The target is a DUF4326 domain-containing protein from Actinomycetes: MTGEARTPRRVRVTWRHKGGRQPSGVVYVGRPTRWGNPYPVQTYGLNEALRRFREHLRARPDLVADAREVLTGYDLACYCPEGQPCHADEWLTLLNTSQVG
The starting antibody Fv, each chain numbered sequentially from its first residue: VH: QVQLVQSGAEVKETGESLNISCKVSGNSSLNYFISWVRQMPGNGLEWMGRILPFDSYANYRPSFQGHVTISADKSTSTAYLQWRSLKASDTAMYYCARFAFAVEEEEDDDDDSDIWGQGTMVTVSS VL: EIVMTQSPLTLPVTPGAPASISCRSSQSLVDEYGPIRLDWYLQKPGQSPQLLIYLISDRDSGVPDRFSGSGSGTDFTLKISRVEAEDVGVYYCMQDTDHIDFGQGTRLEIK

Backbone model:
């Protein structure tokens, strides 16, 4: 264990039951949350949806700053299948990357 | 038990401001959306918008954007619906509701997980 | 915004008879890899709405098994196999994606 006790990771949401609670230390980042990809895969296809999402994050440094305050340290949950690229991976890349201060 | 308890009925005049509240009573996660739903007299249910108290993120049905403000105070577990200037057409029953969404498979079997408030009747005279 | 269209809008039913309510969405409710969030609510006279069916076909706790939901894509149905007097009220379908949209409601009446 280094100076980082645990690196936040992507968690697949497979929950189908009404009324449960999200696990402690996990935040759902899919639509309709503010962290969701506004470009649905169903409309744009996977590659284009992710390309547009990366541009969305670059155009919104205010959103990224808020995400660093709110999401840092949490595992990020989405419905995407394991092994499939997903907007949550983009968030994890940004949030786990050191900033030059 | 988790409950949504709304503020009391209001009788107002056109042009007045109003703030009605929805308090989550009991121990509940801040990580659930609280929605506001309007029901005009004799009409159906109309979703106005929602807020996630965890990060105070609100989104609105476009027709309500700019007319009302949805906010939350997470220290008191209370959501608010606010008007700067009431119109006669704002006369309606207003509900707050917590709708279930994706949860983990090993959930707590809590009978109160899909919860509606009792409603707040707002009457606006012209 | 997704328009949810219910039919019929008024449904008079003889006690003990079956009832069926249709709900049609203006576009597919499939939302990426998540479940289709199509729910049914009942608002009894003078009460707040209460959940009956969630995720198309799952009954909420305490809901009698005479209530059932089905459907896919844009076309959804609530059925009551045998209507009882306590079933009177207004039934709403609801979808939950980017926004929440209710159908206009179906008033079930005993004749």
């Amino acid at each position: 264990m280094t100076g980082e006790a645990r690196t936040p990771r992507r968690v697949r949401v497979t929950w189908r039951h009404k009324g449960g609670r999200q696990p402690s230390g996990v935040v759902y980042v899919g639509r309709p949350t503010r962290w969701g990809n506004p470009y649905p895969v169903q409309t744009y296809g996977l590659n284009e949806a992710l390309r547009r999402f990366r541009e969305h994050l670059r155009a919104r440094p205010d959103l990224v700053a808020d995400a660093r305050e709110v999401l840092t340290g949490y595992d990020l949950a989405c419905y995407c299948p394991e092994g499939q690229p997903c907007h949550a991976d983009e968030w994890l890349t940004l949030l786990n990357t050191s900033q030059v201060g | 038990q988790v409950q949504l308890v709304q503020s009391g009925a209001e009788v107002k005049e056109t042009g007045e401001s109003l703030n009605i509240s929805c308090k989550v009573s009991g121990n509940s996660s801040l990580n659930y959306f609280i929605s506001w739903v309007r029901q005009m007299p004799g009409n159906g249910l109309e979703w106005m918008g929602r807020i996630l108290p965890f990060d105070s993120y609100a989104n609105y049905r476009p027709s309500f954007q700019g007319h009302v403000t949805i906010s939350a105070d997470k220290s008191t577990s209370t959501a608010y619906l606010q008007w700067r200037s009431l119109k006669a057409s704002d006369t309606a029953m207003y509900y707050c509701a917590r709708f279930a969404f994706a949860v983990e498979e090993e959930e707590d079997d809590d009978d109160d997980s899909d919860i509606w408030g009792q409603g707040t009747m707002v009457t606006v005279s012209s | 915004e997704i328009v949810m269209t219910q039919s019929p809008l008024t449904l008079p039913v003889t006690p003990g008879a079956p009832a069926s309510i249709s709900c049609r969405s203006s576009q597919s409710l499939v939302d990426e890899y998540g479940p289709i969030r199509l729910d049914w609510y009942l608002q009894k006279p003078g009460q707040s709405p209460q959940l009956l069916i969630y995720l198309i076909s799952d009954r909420d706790s305490g809901v009698p098994d005479r209530f059932s939901g089905s459907g896919s894509g844009t076309d959804f149905t609530l059925k009551i196999s045998r209507v009882e007097a306590e079933d009177v009220g207004v039934y709403y379908c609801m979808q939950d994606t980017d926004h929440i949209d209710f159908g206009q409601g179906t008033r079930l009446e005993i004749k």
The structures and effects described here were all computed, not measured, and are best read as likely but unverified predictions.

The first variant carried one mutation, heavy Phe54 to Val, in CDR-H2. It was inferior by the score, so the parent sequence stayed as it was. In the parent, the Phe54 ring packed against the target's Val70 and Tyr74. Val54 lost Tyr74 altogether and only grazed Val70. Elsewhere, heavy Tyr57 no longer packed against the target's Thr33, and light Asp60 lost its salt bridge with the target's Lys18, while light Tyr33 gained packing on the target's Val41. A likely reason is size: valine is too small to cover the greasy and aromatic surface that the phenyl ring had covered.

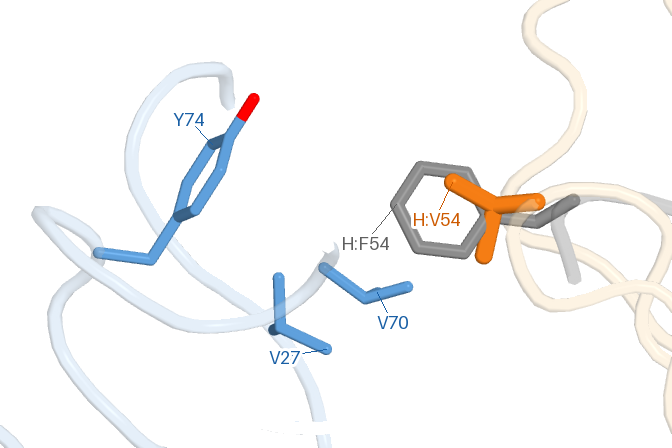
Heavy Phe54 to Val, with the old side chain in gray, the new one in orange and the target's Val27, Val70 and Tyr74 in blue. Dashes in these pictures mark polar contacts in a single prediction; only those that persist from model to model count as bonds in the text.

Two CDR-H2 mutations came next, heavy Arg50 to Gln and heavy Tyr57 to Asn. The pair was inferior by the score and was not carried forward. Arg50 had packed against the target's Pro32, which Gln50 hardly reached. Tyr57 had lain against the target's Thr33 and Arg34, and Asn57 kept only Arg34. The whole binder also shifted on the target. Heavy Glu104 picked up packing and a backbone-to-backbone hydrogen bond at the target's Arg12, and heavy Tyr32 packed against the target's Gln22. In exchange, light Asp31 lost its salt bridge with the target's Arg31, and light Asp60 lost its own with Lys18, as did light Leu51 its packing there. The lost charge pairs may account for part of the result, but with two mutations and a shifted binder, neither substitution can be singled out.

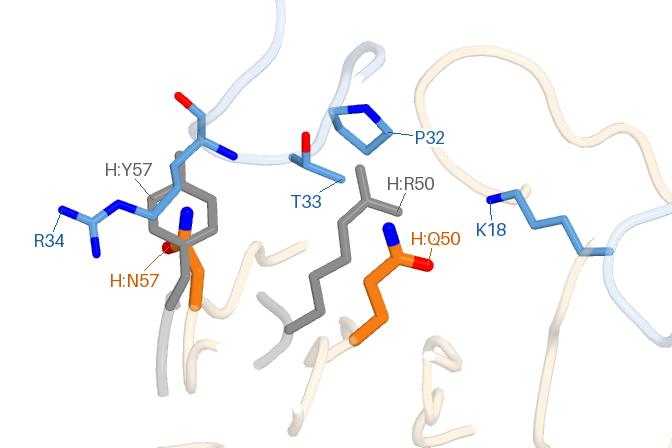
Heavy Arg50 to Gln and heavy Tyr57 to Asn, shown with the target's Lys18, Pro32, Thr33 and Arg34.

The third variant changed the light chain twice: Tyr54 to Glu, in the framework beside CDR-L2, and Asp98 to Tyr, in CDR-L3. By the score it was inferior, and the parent sequence was kept. Glu54 still packed against the target's Lys18, as Tyr54 had. At position 98 the chemistry changed more, because the aspartate's salt bridge with the target's Arg31 gave way to packing by the tyrosine ring on the same arginine. Light Leu51 also lost its contact with Lys18, and heavy Tyr57 its contact with Thr33. Losing a negative charge opposite Arg31 is a plausible cause, though the two mutations were never separated.

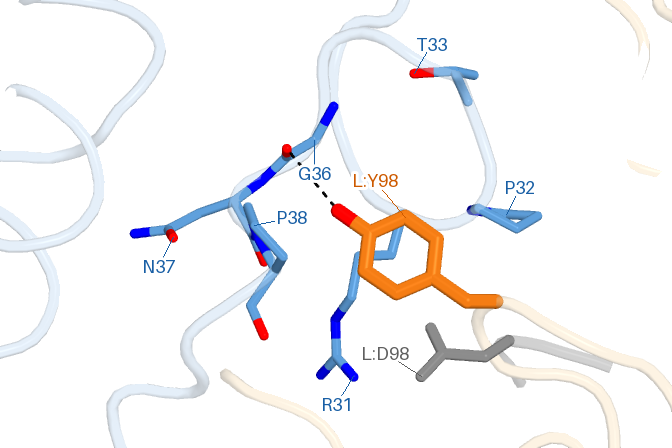
Light Asp98 to Tyr, shown with the target's Arg31, Pro32, Thr33, Gly36, Asn37 and Pro38.

In CDR-H1, heavy Asn31 to Leu and heavy Phe33 to Lys were then tried together. This variant was far inferior by the score and was dropped. In the parent, Asn31 made a hydrogen bond to the target's Gln22, and Phe33 packed against the target's Pro32 and Thr33. For the variant, the model could not place the binder reliably, so there are no new contacts to interpret. The chemistry suggests a reason: leucine cannot replace the hydrogen bond of asparagine, and lysine puts a charge where an aromatic ring had rested on proline. How much each mutation contributed is unknown.

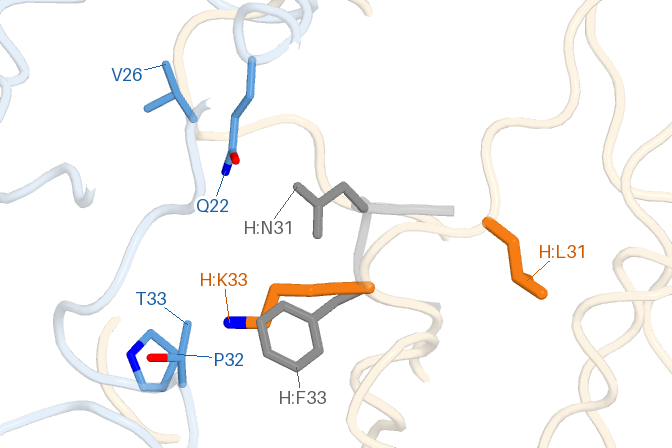
Heavy Asn31 to Leu and heavy Phe33 to Lys, with the variant laid onto the parent's pose, beside the target's Gln22, Val26, Pro32 and Thr33.

The next variant altered two neighbors in CDR-L1, light Asp31 to Tyr and light Glu32 to Asp. It was superior by the score and became the new parent sequence. Asp31 had formed a salt bridge with the target's Arg31; Tyr31 packed against that arginine and hydrogen-bonded to it. Meanwhile Asp32 took over the salt bridge with Arg31. It also kept both hydrogen bonds that Glu32 had made, one from its side chain to the backbone of the target's Val41 and one from its own backbone to Gln42. Heavy Glu107 gained a salt bridge with the target's Arg21, and light Tyr33 packed against Val41. The pair seems to have offered Arg31 an aromatic ring without giving up the negative charge, but the gain belongs to the two mutations jointly.

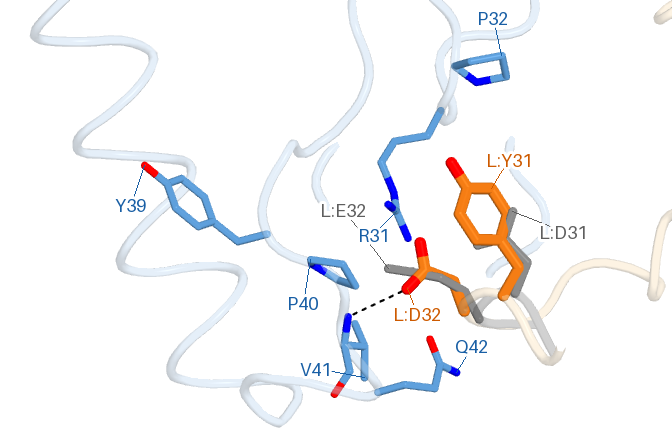
Light Asp31 to Tyr and light Glu32 to Asp, shown with the target's Arg31, Pro32, Tyr39, Pro40, Val41 and Gln42.

Heavy position 54 in CDR-H2 was revisited with Phe54 to Trp. The variant was inferior by the score, and the parent sequence did not change. Phe54 now packed against the target's Val27 and Val70. Trp54 kept Val70 but exchanged Val27 for Arg34. Two contacts elsewhere also went: the salt bridge between heavy Glu107 and Arg21, and the hydrogen bond from the backbone of light Asp32 to Gln42. Since valine had also been inferior here, the position appears to suit a side chain of about phenylalanine's size, with tryptophan probably too bulky to settle in the same place.

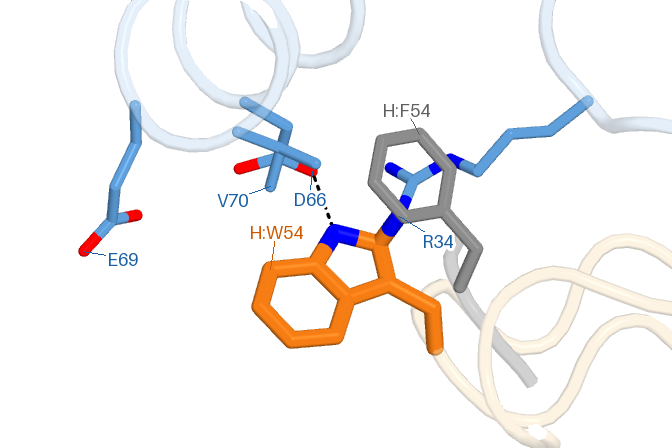
Heavy Phe54 to Trp, with the old binder laid onto the new pose, beside the target's Arg34, Asp66, Glu69 and Val70.

Heavy Val103 to Ala, in CDR-H3, was combined with light Tyr31 to Phe, in CDR-L1. The variant was level with the parent by the score, so it was not adopted. Val103 had packed against the target's His17, whereas Ala103 packed against Trp15. Phe31 lost the hydrogen bond to Arg31 but still lay against it. Light Asp58 gained a salt bridge with the target's Arg16, while heavy Glu107 lost its own with Arg21. One reading is that the ring at light position 31 matters more than its hydroxyl, although the new salt bridge could equally have masked a small cost.

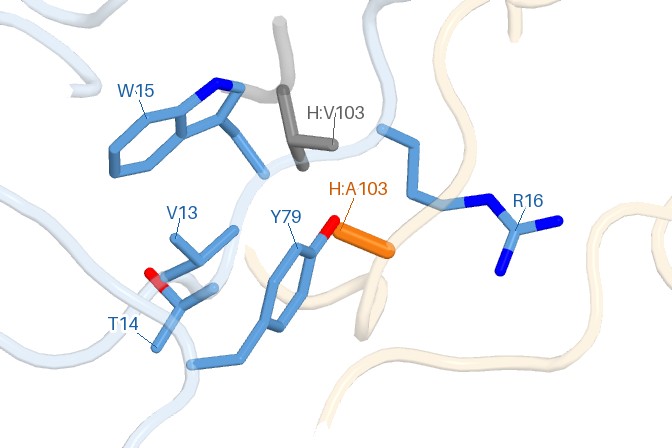
Heavy Val103 to Ala, with the old binder laid onto the new pose, beside the target's Val13, Thr14, Trp15, Arg16 and Tyr79.

Heavy Phe101 to Ile, also in CDR-H3, was tested alone. It was neither superior nor inferior by the score, and the parent sequence stood. Both side chains packed against the target's Tyr28. Heavy Asn31 gained packing on Gln22, while the Glu107 salt bridge with Arg21 and the light Asp32 backbone hydrogen bond to Gln42 were lost. The simplest inference is that a bulky hydrophobic side chain is enough against Tyr28, aromatic or not.

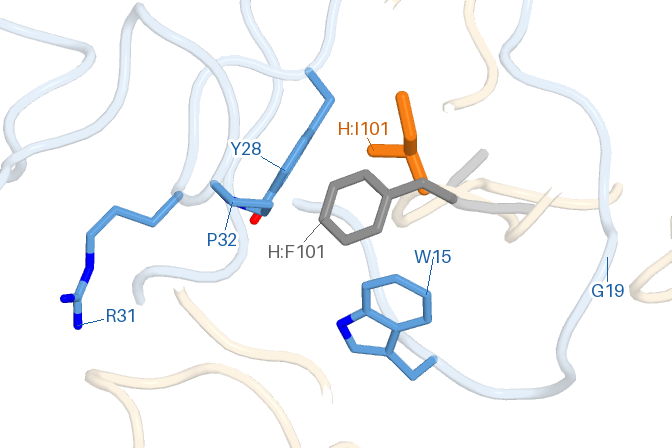
Heavy Phe101 to Ile, shown with the target's Trp15, Gly19, Tyr28, Arg31 and Pro32.

Two acidic residues of CDR-L1 were then replaced, light Asp32 to His and light Asp39 to Glu. The score again showed no real difference, and the parent was retained. His32 kept the backbone hydrogen bond to Gln42 but lost the salt bridge with Arg31 and the side-chain hydrogen bond to the backbone of Val41. Asp39 had formed a salt bridge with Lys18, while Glu39 made no steady contact with the target. The salt bridge from Glu107 to Arg21 and the packing of light Tyr33 on Val41 disappeared too, with only heavy Asn31 against Gln22 gained. These contacts do not explain why so many losses left the score unchanged.

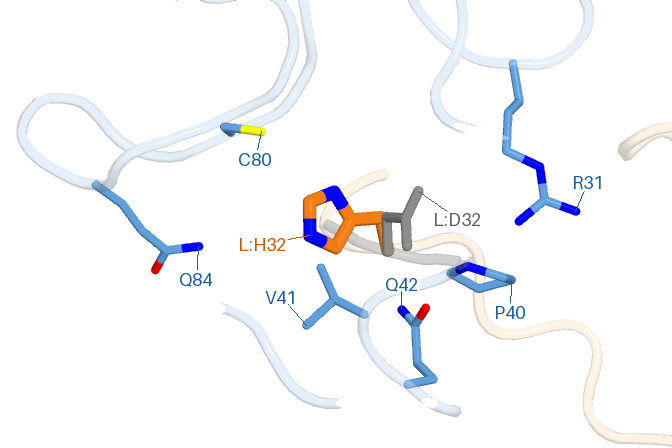
Light Asp32 to His, shown with the target's Arg31, Pro40, Val41, Gln42, Cys80 and Gln84.

Heavy Tyr57 to Gly removed an entire side chain from CDR-H2. By the score the variant matched the parent, which was kept. Tyr57 had packed against Thr33 and Arg34, and Gly57 only just touched Arg34. Its neighbors moved in: heavy Asp55 packed against Arg34 and hydrogen-bonded to it through its own backbone, and the side chain of heavy Asn59 hydrogen-bonded to the backbone of the target's Pro32. Those contacts probably made up for the missing ring, even though the Glu107 salt bridge with Arg21 was lost.

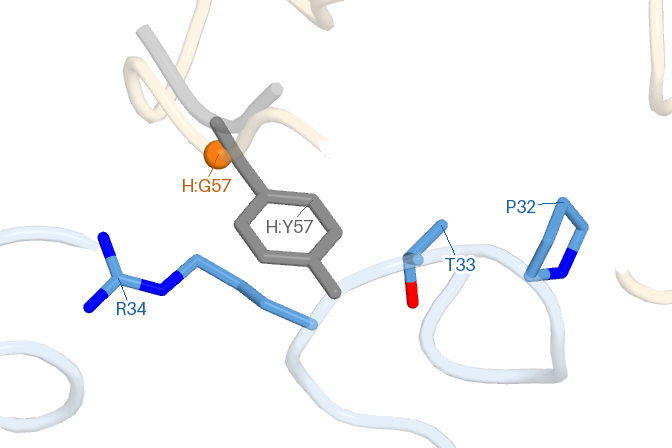
Heavy Tyr57 to Gly, shown with the target's Pro32, Thr33 and Arg34.

The following variant joined heavy Asp114 to Leu, late in CDR-H3, with light Gly34 to Arg, in CDR-L1. It was superior by the score and replaced the parent sequence. Asp114 had packed against Lys18 and formed a salt bridge with it. Leu114 kept the packing, and heavy Asp112 supplied a salt bridge to the same lysine. Gly34 had scarcely met the target's Tyr79, whereas Arg34 packed against it. Heavy Glu104 also packed against the target's Pro23, and the backbone of light Val30 hydrogen-bonded to Gln42, while Glu107 lost Arg21. More surface was covered with Lys18 still paired, which may be why the variant gained, but the two mutations cannot be ranked.

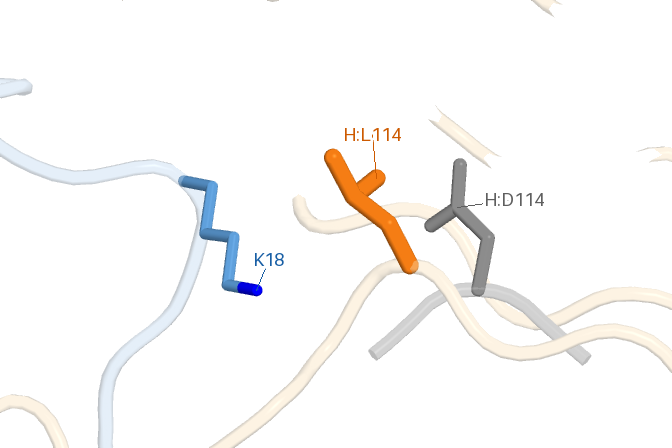
Heavy Asp114 to Leu, shown with the target's Lys18.

Heavy Leu52 to Phe, in CDR-H2, was tried alone. The variant was superior by the score and became the parent sequence. Leu52 had barely met the target's Thr33, while Phe52 packed against both Val27 and Thr33. Other contacts followed: heavy Asp55 against the target's Trp35, heavy Ala102 against Gly20, and a backbone-to-backbone hydrogen bond between heavy Val103 and Arg21. The larger aromatic ring probably filled space that leucine had left open, and here the gain can be assigned to one mutation.

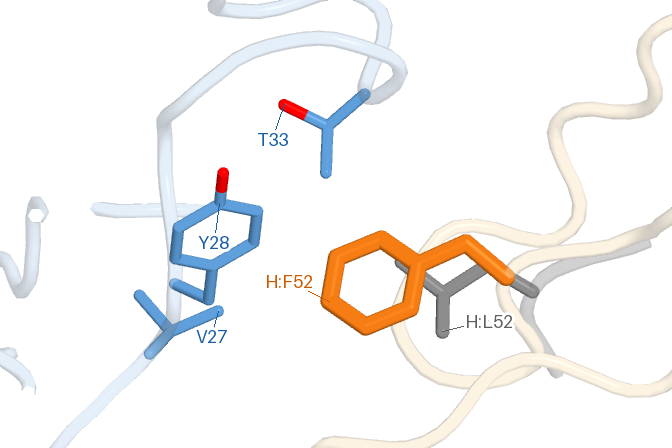
Heavy Leu52 to Phe, shown with the target's Val27, Tyr28 and Thr33.

Heavy Phe101 to Ile returned, now paired with heavy Glu106 to Ser, both in CDR-H3. The result was level by the score, and the parent was kept. Ile101 still packed against Tyr28, added Val13, and kept the backbone hydrogen bond to Gln22. Glu106 had packed against Arg21 and formed a salt bridge with it. Ser106 gave up the charge pair but packed against Gly20 and Arg21, and its backbone hydrogen-bonded to Arg16. Heavy Asp111 also gained a backbone-to-backbone hydrogen bond with the target's Gly19. These additions may have offset the lost salt bridge.

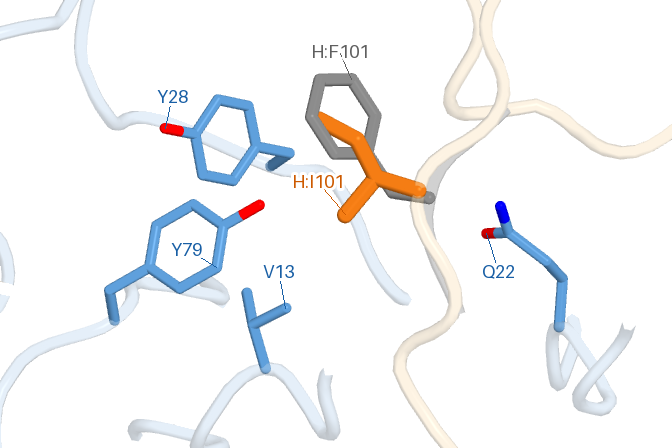
Heavy Phe101 to Ile, shown with the target's Val13, Gln22, Tyr28 and Tyr79.

Heavy Asp108 to Lys reversed a charge in the acidic stretch of CDR-H3. The score did not separate the variant from the parent, which remained in place. Asp108 had at most brushed the target's Gly19, and Lys108 made no steady contact. A residue so loosely engaged probably contributes little, whatever its charge.

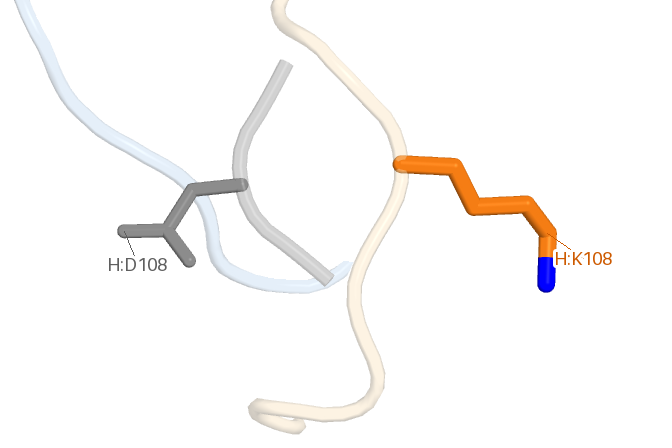
Heavy Asp108 to Lys, with the old binder laid onto the new pose; no target residue is close enough to be drawn.

The next variant combined heavy Asp55 to Arg, in CDR-H2, with light Tyr33 to Trp, in CDR-L1. It was far inferior by the score and was rejected. Asp55 had packed against Arg34 and Trp35 and hydrogen-bonded to Trp35; Arg55 packed against Val70 instead. Trp33 kept the packing of Tyr33 on Val41, Tyr79, Cys80, Pro81 and Gln84 but lost the hydrogen bond to Gln84. Heavy Phe33 also lost Thr33, heavy Arg50 lost Pro32, and heavy Phe52 lost Val27. Placing a positive charge near the target's Arg34 is a plausible cause, but the tryptophan cannot be cleared of blame.

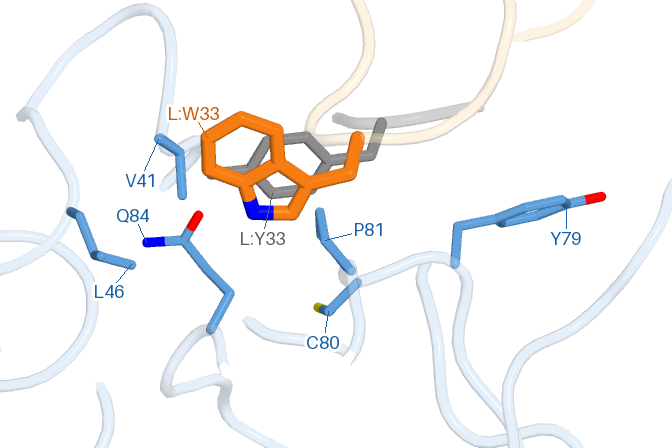
Light Tyr33 to Trp, shown with the target's Val41, Leu46, Tyr79, Cys80, Pro81 and Gln84.

That ended the run, so the best design was the parent sequence carrying heavy Leu52 to Phe and Asp114 to Leu, and light Asp31 to Tyr, Glu32 to Asp and Gly34 to Arg. It was far superior to the starting design by the score.

The final design: VH: QVQLVQSGAEVKETGESLNISCKVSGNSSLNYFISWVRQMPGNGLEWMGRIFPFDSYANYRPSFQGHVTISADKSTSTAYLQWRSLKASDTAMYYCARFAFAVEEEEDDDDDSLIWGQGTMVTVSS VL: EIVMTQSPLTLPVTPGAPASISCRSSQSLVYDYRPIRLDWYLQKPGQSPQLLIYLISDRDSGVPDRFSGSGSGTDFTLKISRVEAEDVGVYYCMQDTDHIDFGQGTRLEIK

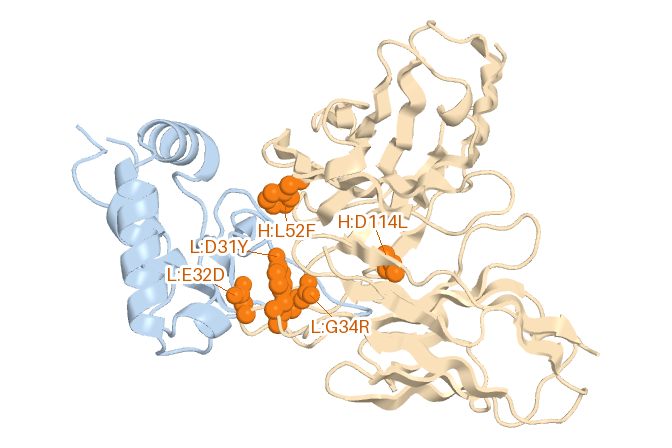
The whole final complex, with the target in pale blue, the binder in pale orange and the side chains that differ from the start as orange spheres.

What the predictions favor against this target is, first, a well-fitted hydrophobic patch from CDR-H2. Heavy position 52 favors phenylalanine over leucine, against Val27 and Thr33. Position 54 favors phenylalanine over both a smaller valine and a larger tryptophan, against Val27, Val70 and Tyr74. In CDR-H1, Asn31 and Phe33 look worth keeping, though they were only changed together.

The second need is negative charge facing the target's Lys18 and Arg31. In the final model, heavy Asp112 and light Asp60 pair with Lys18, and light Asp32 and Asp98 pair with Arg31. No single salt bridge proved decisive: light Asp32 was replaced, alongside another mutation, at no net cost, and the one between heavy Glu107 and Arg21 came and went without tracking the score. At light position 31 an aromatic ring against Arg31 is favored, and tyrosine and phenylalanine seem similar. Light Tyr33 and Arg34 both pack against Tyr79, but the evidence for each comes from paired mutations.

Heavy positions 57, 101 and 108 look tolerant, so they are reasonable places to adjust other properties. The clearest things to avoid are a poorly sized side chain at heavy 54 and, with less certainty, a positive charge at heavy 33 or 55.